# A helical minibinder against a plant response regulatory domain

The binder covers a largely hydrophobic surface of helices and strands, edged by charged residues, on a response regulatory domain-containing protein from Mesangiospermae.

Target sequence: MAIAAEAKFHVLAVDDSVIDRKLIERLLETLPTKVNLGIDVTTVDSGSKALEFLGLHDERDEIEVNLVITDYCMPGMTGYDLLKKIKETSPLKDIPVVIMSSENVPSRISRCLEEGAEEFFLKPMQLSDVERLAPT

Starting binder, 83 residues: SPEERFRKMFKSLSPEKQRLVRRMRREGIRILEEILEEYEEEEEDDDDDEEERRRRRRRIRRIKPSLLPLLNIVIRNMMPFIN

Folding the sequences together gives this model.
Amino acid sequence: MAIAAEAKFHVLAVDDSVIDRKLIERLLETLPTKVNLGIDVTTVDSGSKALEFLGLHDERDEIEVNLVITDYCMPGMTGYDLLKKIKETSPLKDIPVVIMSSENVPSRISRCLEEGAEEFFLKPMQLSDVERLAPT
Amino acid sequence: SPEERFRKMFKSLSPEKQRLVRRMRREGIRILEEILEEYEEEEEDDDDDEEERRRRRRRIRRIKPSLLPLLNIVIRNMMPFIN
């Protein structure tokens, strides 16, 4: 691939929290303004929508996703389920997939890494739960 | 570990790319702090209860450490795209 001053690195972020998606977008989209590499961020709120995005762009628009970042705990399709679907699909299987989890469950970590996750890391709390004003 | 992989990648970079990585990390951390401070200030305007504001601040303060590993992971995966 030829790297130009305006090369693009595309991140697909999958997280059901509005606040998490906003923070990820702002962090990553602002970051490349200081270097000659653009980052494009697409966020979706479910694993099903992530697969739809990957399938549509694989067939029509040729936007190449370079990194998938997904939360583990999401309604319906988990980050593990999404990881499996990506790795089972030949055009997509080489895309690095990163899993985030607020829970330290060793079996989940092992399963994700065995299925080819690039990274699995723990976060202390989901941002959306903070905004529910839950008393401590 | 993600931290080990990042450190190994960092050590393998030219001094020029190491300076770039340091700059991206500093800027990313600064952006995170600005976003979280902005968020805390806007939320406090609507709070009627000091205890609830205190609990919210504690939770928001924990968000920053969870996003720093993400920043490092993105930087590491970007480096092959930089000449």
């Amino acid at each position: 691939m030829a790297i130009a001053a305006e090369a693009k690195f595309h991140v697909l972020a999958v997280d059901d929290s509005v606040i998490d998606r906003k923070l990820i977008e702002r962090l990553l989209e602002t970051l490349p303004t200081k270097v000659n590499l653009g980052i494009d961020v697409t966020t979706v709120d479910s694993g099903s929508k992530a697969l739809e995005f990957l399938g549509l762009h694989d067939e029509r628009d040729e936007i190449e996703v370079n990194l998938v970042i997904t939360d583990y705990c999401m309604p319906g399709m988990t980050g593990y389920d999404l990881l499996k679907k990506i790795k089972e699909t030949s055009p997509l299987k080489d895309i690095p997939v990163v899993i985030m989890s607020s829970e330290n469950v060793p079996s989940r970590i092992s399963r994700c890494l065995e299925e080819g996750a690039e990274e699995f890391f723990l976060k202390p709390m989901q941002l959306s739960d903070v905004e529910r004003l839950a008393p401590t | 570990s993600p931290e080990e992989r990042f450190r190994k990648m960092f050590k393998s970079l030219s001094p020029e790319k190491q300076r770039l990585v340091r700059r991206m990390r500093r800027e990313g951390i600064r952006i995170l702090e600005e976003i979280l401070e902005e968020y805390e200030e806007e939320e406090e305007d609507d709070d009627d209860d000091e205890e609830e504001r205190r609990r919210r601040r504690r939770r928001i303060r924990r968000i920053k450490p969870s996003l720093l590993p993400l920043l490092n992971i993105v930087i590491r995966n970007m480096m092959p795209f930089i000449n």

Structures and outcomes are computed rather than measured, with binding changes reflecting how a structure prediction model scores each interface.

## The hydrophobic face and its borders

The first design combines p.Glu38Ser in binder helix 2 with p.Leu67Val and p.Leu70Ala in helix 3, and is predicted to bind worse than the start. Ser38 loses the salt bridge to target Arg26, while Val67 still meets target Leu23. Leu70 rests against target Ile24, Ile69 and Phe121, whereas alanine only grazes Ile69. The pose shifts. Lost packing and charge pairing are both plausible causes, but their effects cannot be separated.

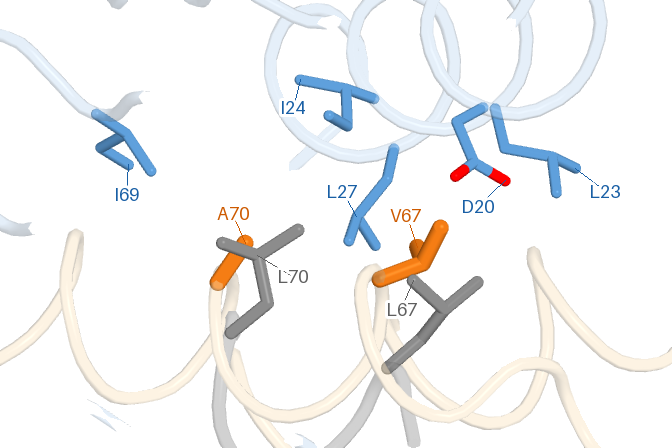
Swaps p.Leu67Val and p.Leu70Ala near target Leu23, Ile24 and Ile69, with the old binder laid onto the new pose, old side chains gray, new ones orange and target residues blue. These views use one predicted model apiece and draw its polar contacts as dashes; the text goes by what most predictions agree on, which may be fewer bonds.

The helix 3 swap p.Asn77Leu leaves predicted affinity about the same. Leucine keeps the contact with target Leu67 and adds Pro96 and Glu118, without evident benefit, so it is not kept.

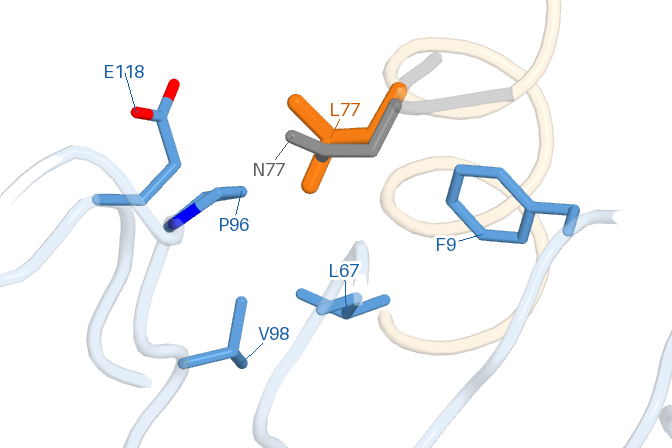
Swap p.Asn77Leu beside target Leu67, Pro96 and Glu118.

With p.Ile31Leu in helix 2, the design is comparable by the score. Both isomers lie against target Leu27 and Thr30, suggesting that this patch accepts either branching pattern. The starting binder remains the best design so far.

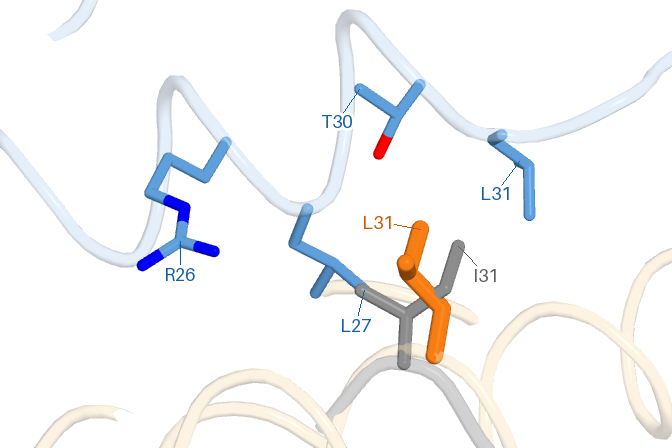
Swap p.Ile31Leu beside target Leu27 and Thr30.

A design joining p.Glu3Pro and p.Phe6Tyr in helix 1 with p.Leu67Met in helix 3 is predicted to bind better. Position 3 makes no stable target contact in either form, but the hydroxyl of Tyr6 adds a hydrogen bond to target Glu119. The longer, flexible Met67 reaches target Ile24 and Leu27 as well as Leu23.

As the pose shifts, binder Arg5 moves its salt bridge from target Glu119 to Glu118, and binder Arg23 engages target Lys34 and Val35. No single swap can take the credit, and all three are carried forward in the best design so far.

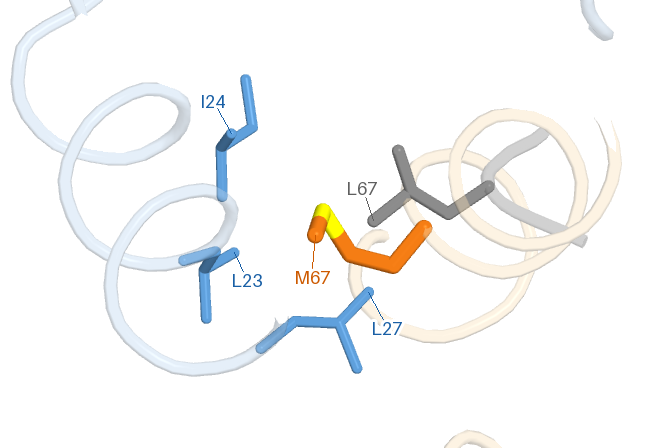
Swap p.Leu67Met beside target Leu23, Ile24 and Leu27.

## The rim around target Lys34 and the neighboring core

Predicted affinity is lower with p.Arg23Glu in helix 2. Arginine hydrogen-bonds to the backbone of target Lys34 and leans on Val35, whereas glutamate only brushes Lys34. An acid might seem suited to a nearby lysine, but this shorter side chain apparently cannot replace those contacts.

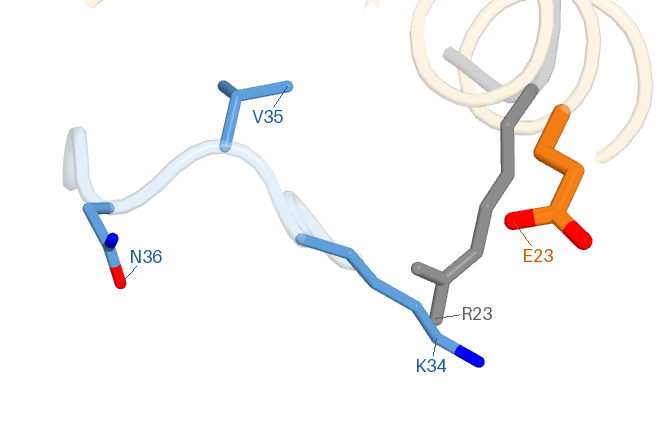
Swap p.Arg23Glu near target Lys34, Val35 and Asn36.

At the same position, p.Arg23Lys is predicted to bind about as well as the best design so far. Lysine gives up the backbone hydrogen bond but retains contact with target Val35. Together, the two swaps suggest that a long, positive side chain matters more than that bond. Arg23 stays.

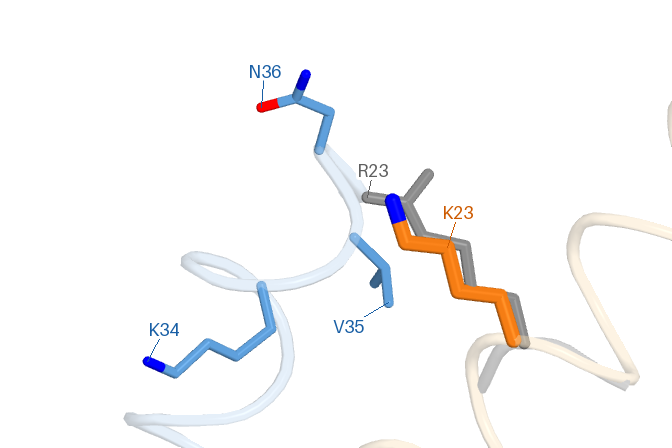
Swap p.Arg23Lys near target Lys34, Val35 and Asn36.

The helix 3 combination of p.Arg62Trp, p.Val74Leu and p.Asn77Leu is far inferior by the score. Trp62 still touches target Gln126 but loses arginine's hydrogen bond to it. Leu74 keeps target Leu28 and loses Val11, while Leu77 adds target Phe9. The pose shifts, and binder Arg23 lets go of target Lys34 and Val35. Leu77 alone is neutral in the starting binder, which may implicate the other swaps, although the background now differs.

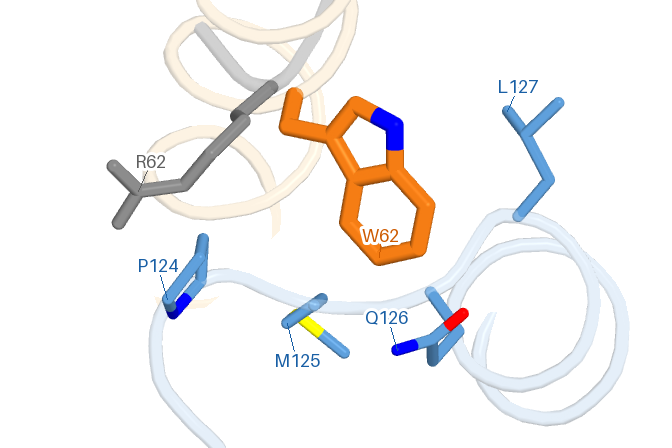
Swap p.Arg62Trp near target Pro124 and Gln126, with the old binder laid onto the new pose.

The design carrying p.Glu27Val in helix 2 is predicted to bind worse. Glutamate lies against target Lys34; valine also reaches Leu31 and Val35, while binder Val74 loses target Val11. The added packing may not repay the loss of an acid beside lysine, or the cost of placing a beta-branched residue in a helix.

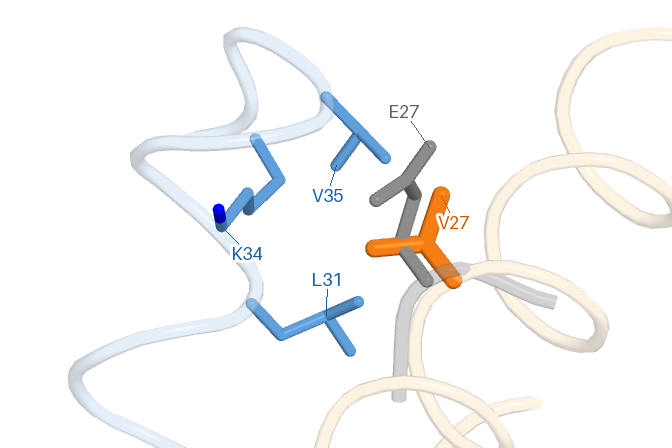
Swap p.Glu27Val beside target Leu31, Lys34 and Val35.

Farther along helix 2, p.Tyr39His lowers predicted affinity. Tyrosine only skims target Leu23, and histidine has no persistent partner. So small a change in contacts does not readily explain the result.

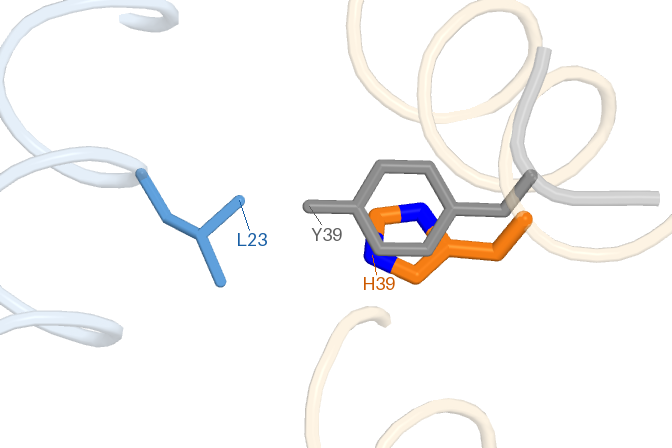
Swap p.Tyr39His near target Leu23.

In helix 3, p.Val74Ile is inferior by the score. Valine sits against target Val11 and Leu28, and isoleucine exchanges Val11 for Ile69. Binder Met67 also loses target Ile24 and Leu27, and binder Arg23 loses its backbone hydrogen bond. The site may be too snug to take an extra carbon without disturbing other contacts.

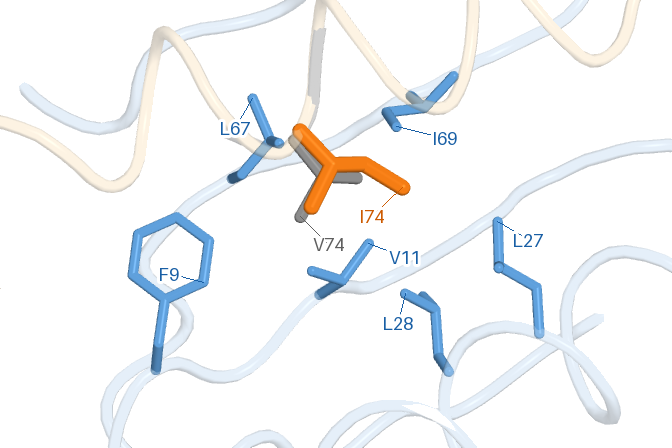
Swap p.Val74Ile among target Val11, Leu28 and Ile69.

One turn along, p.Asn77Ile gives far lower predicted affinity. Isoleucine keeps target Leu67 and adds Phe9, but the pose shifts, separating binder Met67 from target Leu27 and breaking the hydrogen bond from binder Arg23. Since the starting binder tolerates leucine here, branching close to the backbone is a likelier problem than hydrophobicity alone. None of the swaps in this section is kept.

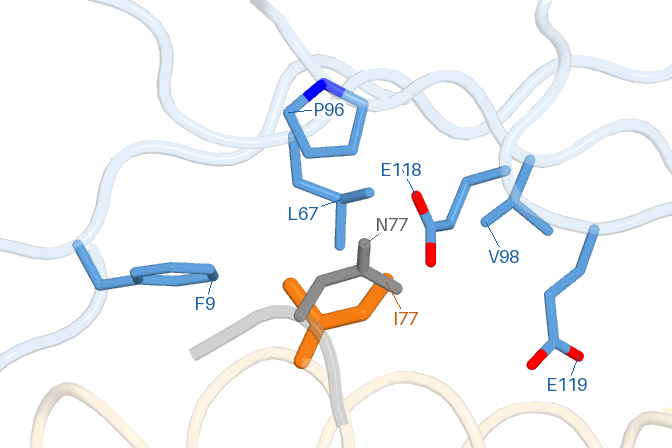
Swap p.Asn77Ile beside target Phe9 and Leu67.

## The target's C-terminal loop and helix

With p.Pro69Val in helix 3, the design is predicted to bind better and becomes the best design so far. Proline contacts target Phe121, whereas valine, in a shifted pose, meets Met125, Asp129, Val130 and Leu133. Binder Phe10 and Arg25 also gain target Thr136 and Pro135, respectively. Replacing proline restores a backbone amide hydrogen, which may let the helix settle differently and engage more of this region.

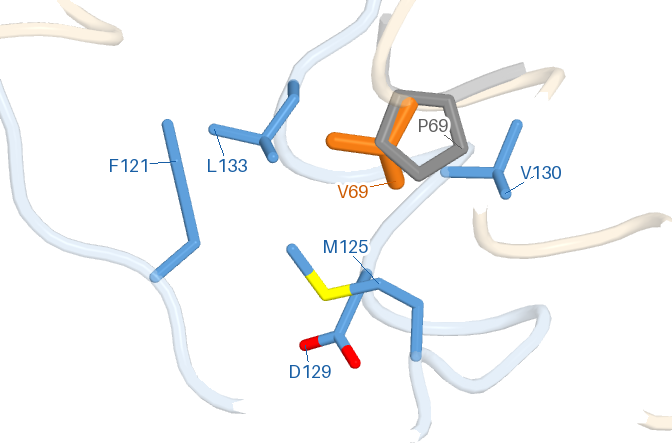
Swap p.Pro69Val among target Phe121, Met125, Val130 and Leu133.

A turn earlier, p.Pro65Gly is superior by the score and is also carried forward. Proline rests on target Met125 and Gln126, while glycine makes only glancing contact with Met125 and Val130. Elsewhere, binder Tyr39, Val69 and Ile73 gain target Ile19, Phe121 and Leu67, respectively, although other contacts disappear, including that of Val69 with target Asp129. Removing the rigid ring may help indirectly by letting other side chains seat better.

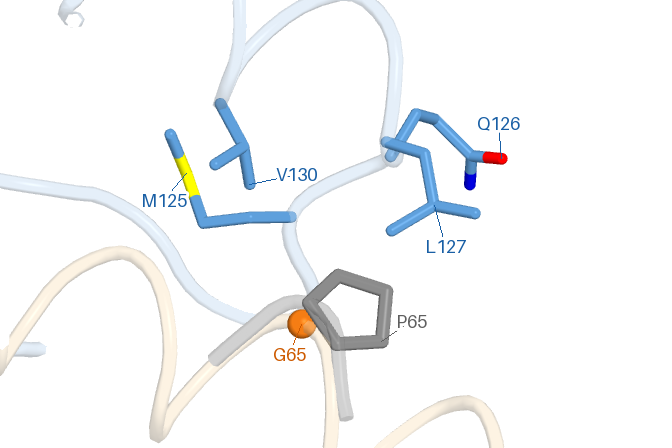
Swap p.Pro65Gly near target Met125, Gln126 and Val130.

## The patch around target Phe9

Near the end of helix 3, p.Phe81Tyr leaves predicted affinity essentially unchanged. Phenylalanine covers target Ala7, Lys8 and Phe9; tyrosine contacts Ile3, Phe9 and Asn66 and hydrogen-bonds to Asn66. That bond may merely replace one to water, and the swap is not kept.

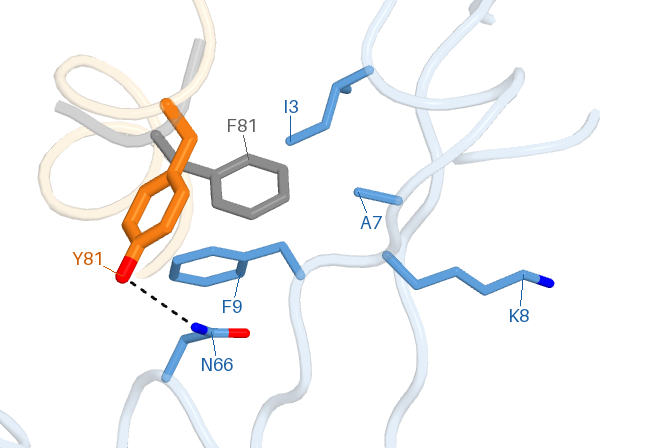
Swap p.Phe81Tyr beside target Ile3, Phe9 and Asn66.

The p.Met78Phe design, also in helix 3, is level by the score with the best design so far. Both side chains meet target Phe9, Leu37 and Ile39, so the ring finds no new partner. A few contacts lapse elsewhere, including the salt bridge from binder Arg5 to target Glu118. Met78 stays.

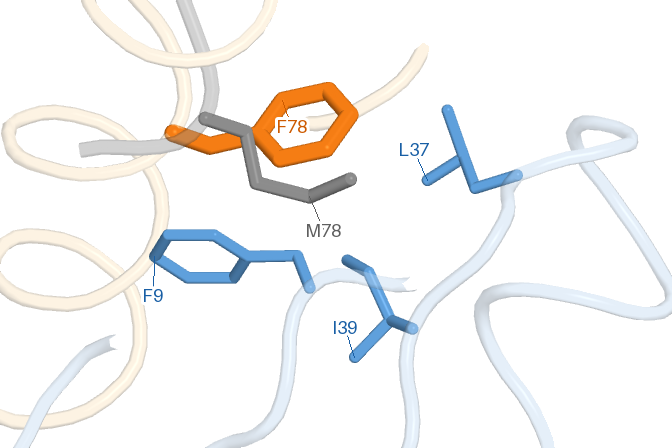
Swap p.Met78Phe beside target Phe9, Leu37 and Ile39.

With p.Phe81Ile, the design is predicted to bind about equally well, and Phe81 is retained. Isoleucine keeps only target Phe9. All three residues tried here share that contact, suggesting that the others are dispensable.

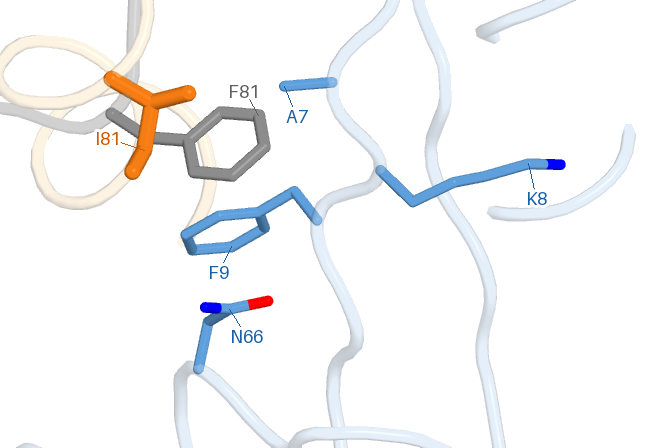
Swap p.Phe81Ile near target Ala7, Lys8 and Phe9.

## The whole interface

The overall best design carries p.Glu3Pro, p.Phe6Tyr, p.Pro65Gly, p.Leu67Met and p.Pro69Val. It is predicted to bind far better than the start, and its interface is modelled with confidence.

Final sequence: SPPERYRKMFKSLSPEKQRLVRRMRREGIRILEEILEEYEEEEEDDDDDEEERRRRRRRIRRIKGSMLVLLNIVIRNMMPFIN

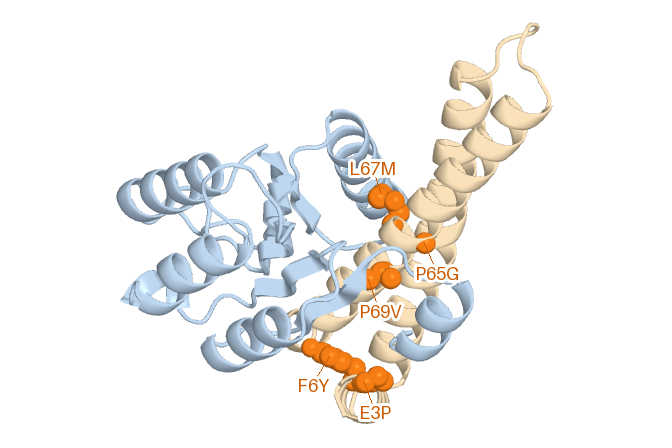
The final complex, with the target pale blue, the binder pale orange and side chains that differ from the start as orange spheres.

The predictions favor a closely fitted hydrophobic face on binder helix 3. Binder Met67, Leu70, Ile73 and Val74 cover the target helix bearing Ile24 and Leu28 and the adjacent strands, while Val69 reaches target Met100, Phe121 and Met125. Glycine at binder position 65 and valine at 69 are each preferred to proline; Met67 and Tyr6 are supported only in combination with Pro3. Binder positions 31, 78 and 81 accept the hydrophobic alternatives tried.

Around this core, the predictions favor a long, positive residue at binder position 23, glutamate at 27 and tyrosine at 39. The final model also pairs binder Arg5, Glu38 and Arg76 with target Glu118, Arg26 and Glu119, respectively. Binder changes to avoid are glutamate at 23, valine at 27, histidine at 39, isoleucine at 74 or 77, trimming 38, 67 and 70 together, and combining Trp62 with Leu74 and Leu77. On this surface, the predictions appear to reward fit more than added hydrophobic bulk.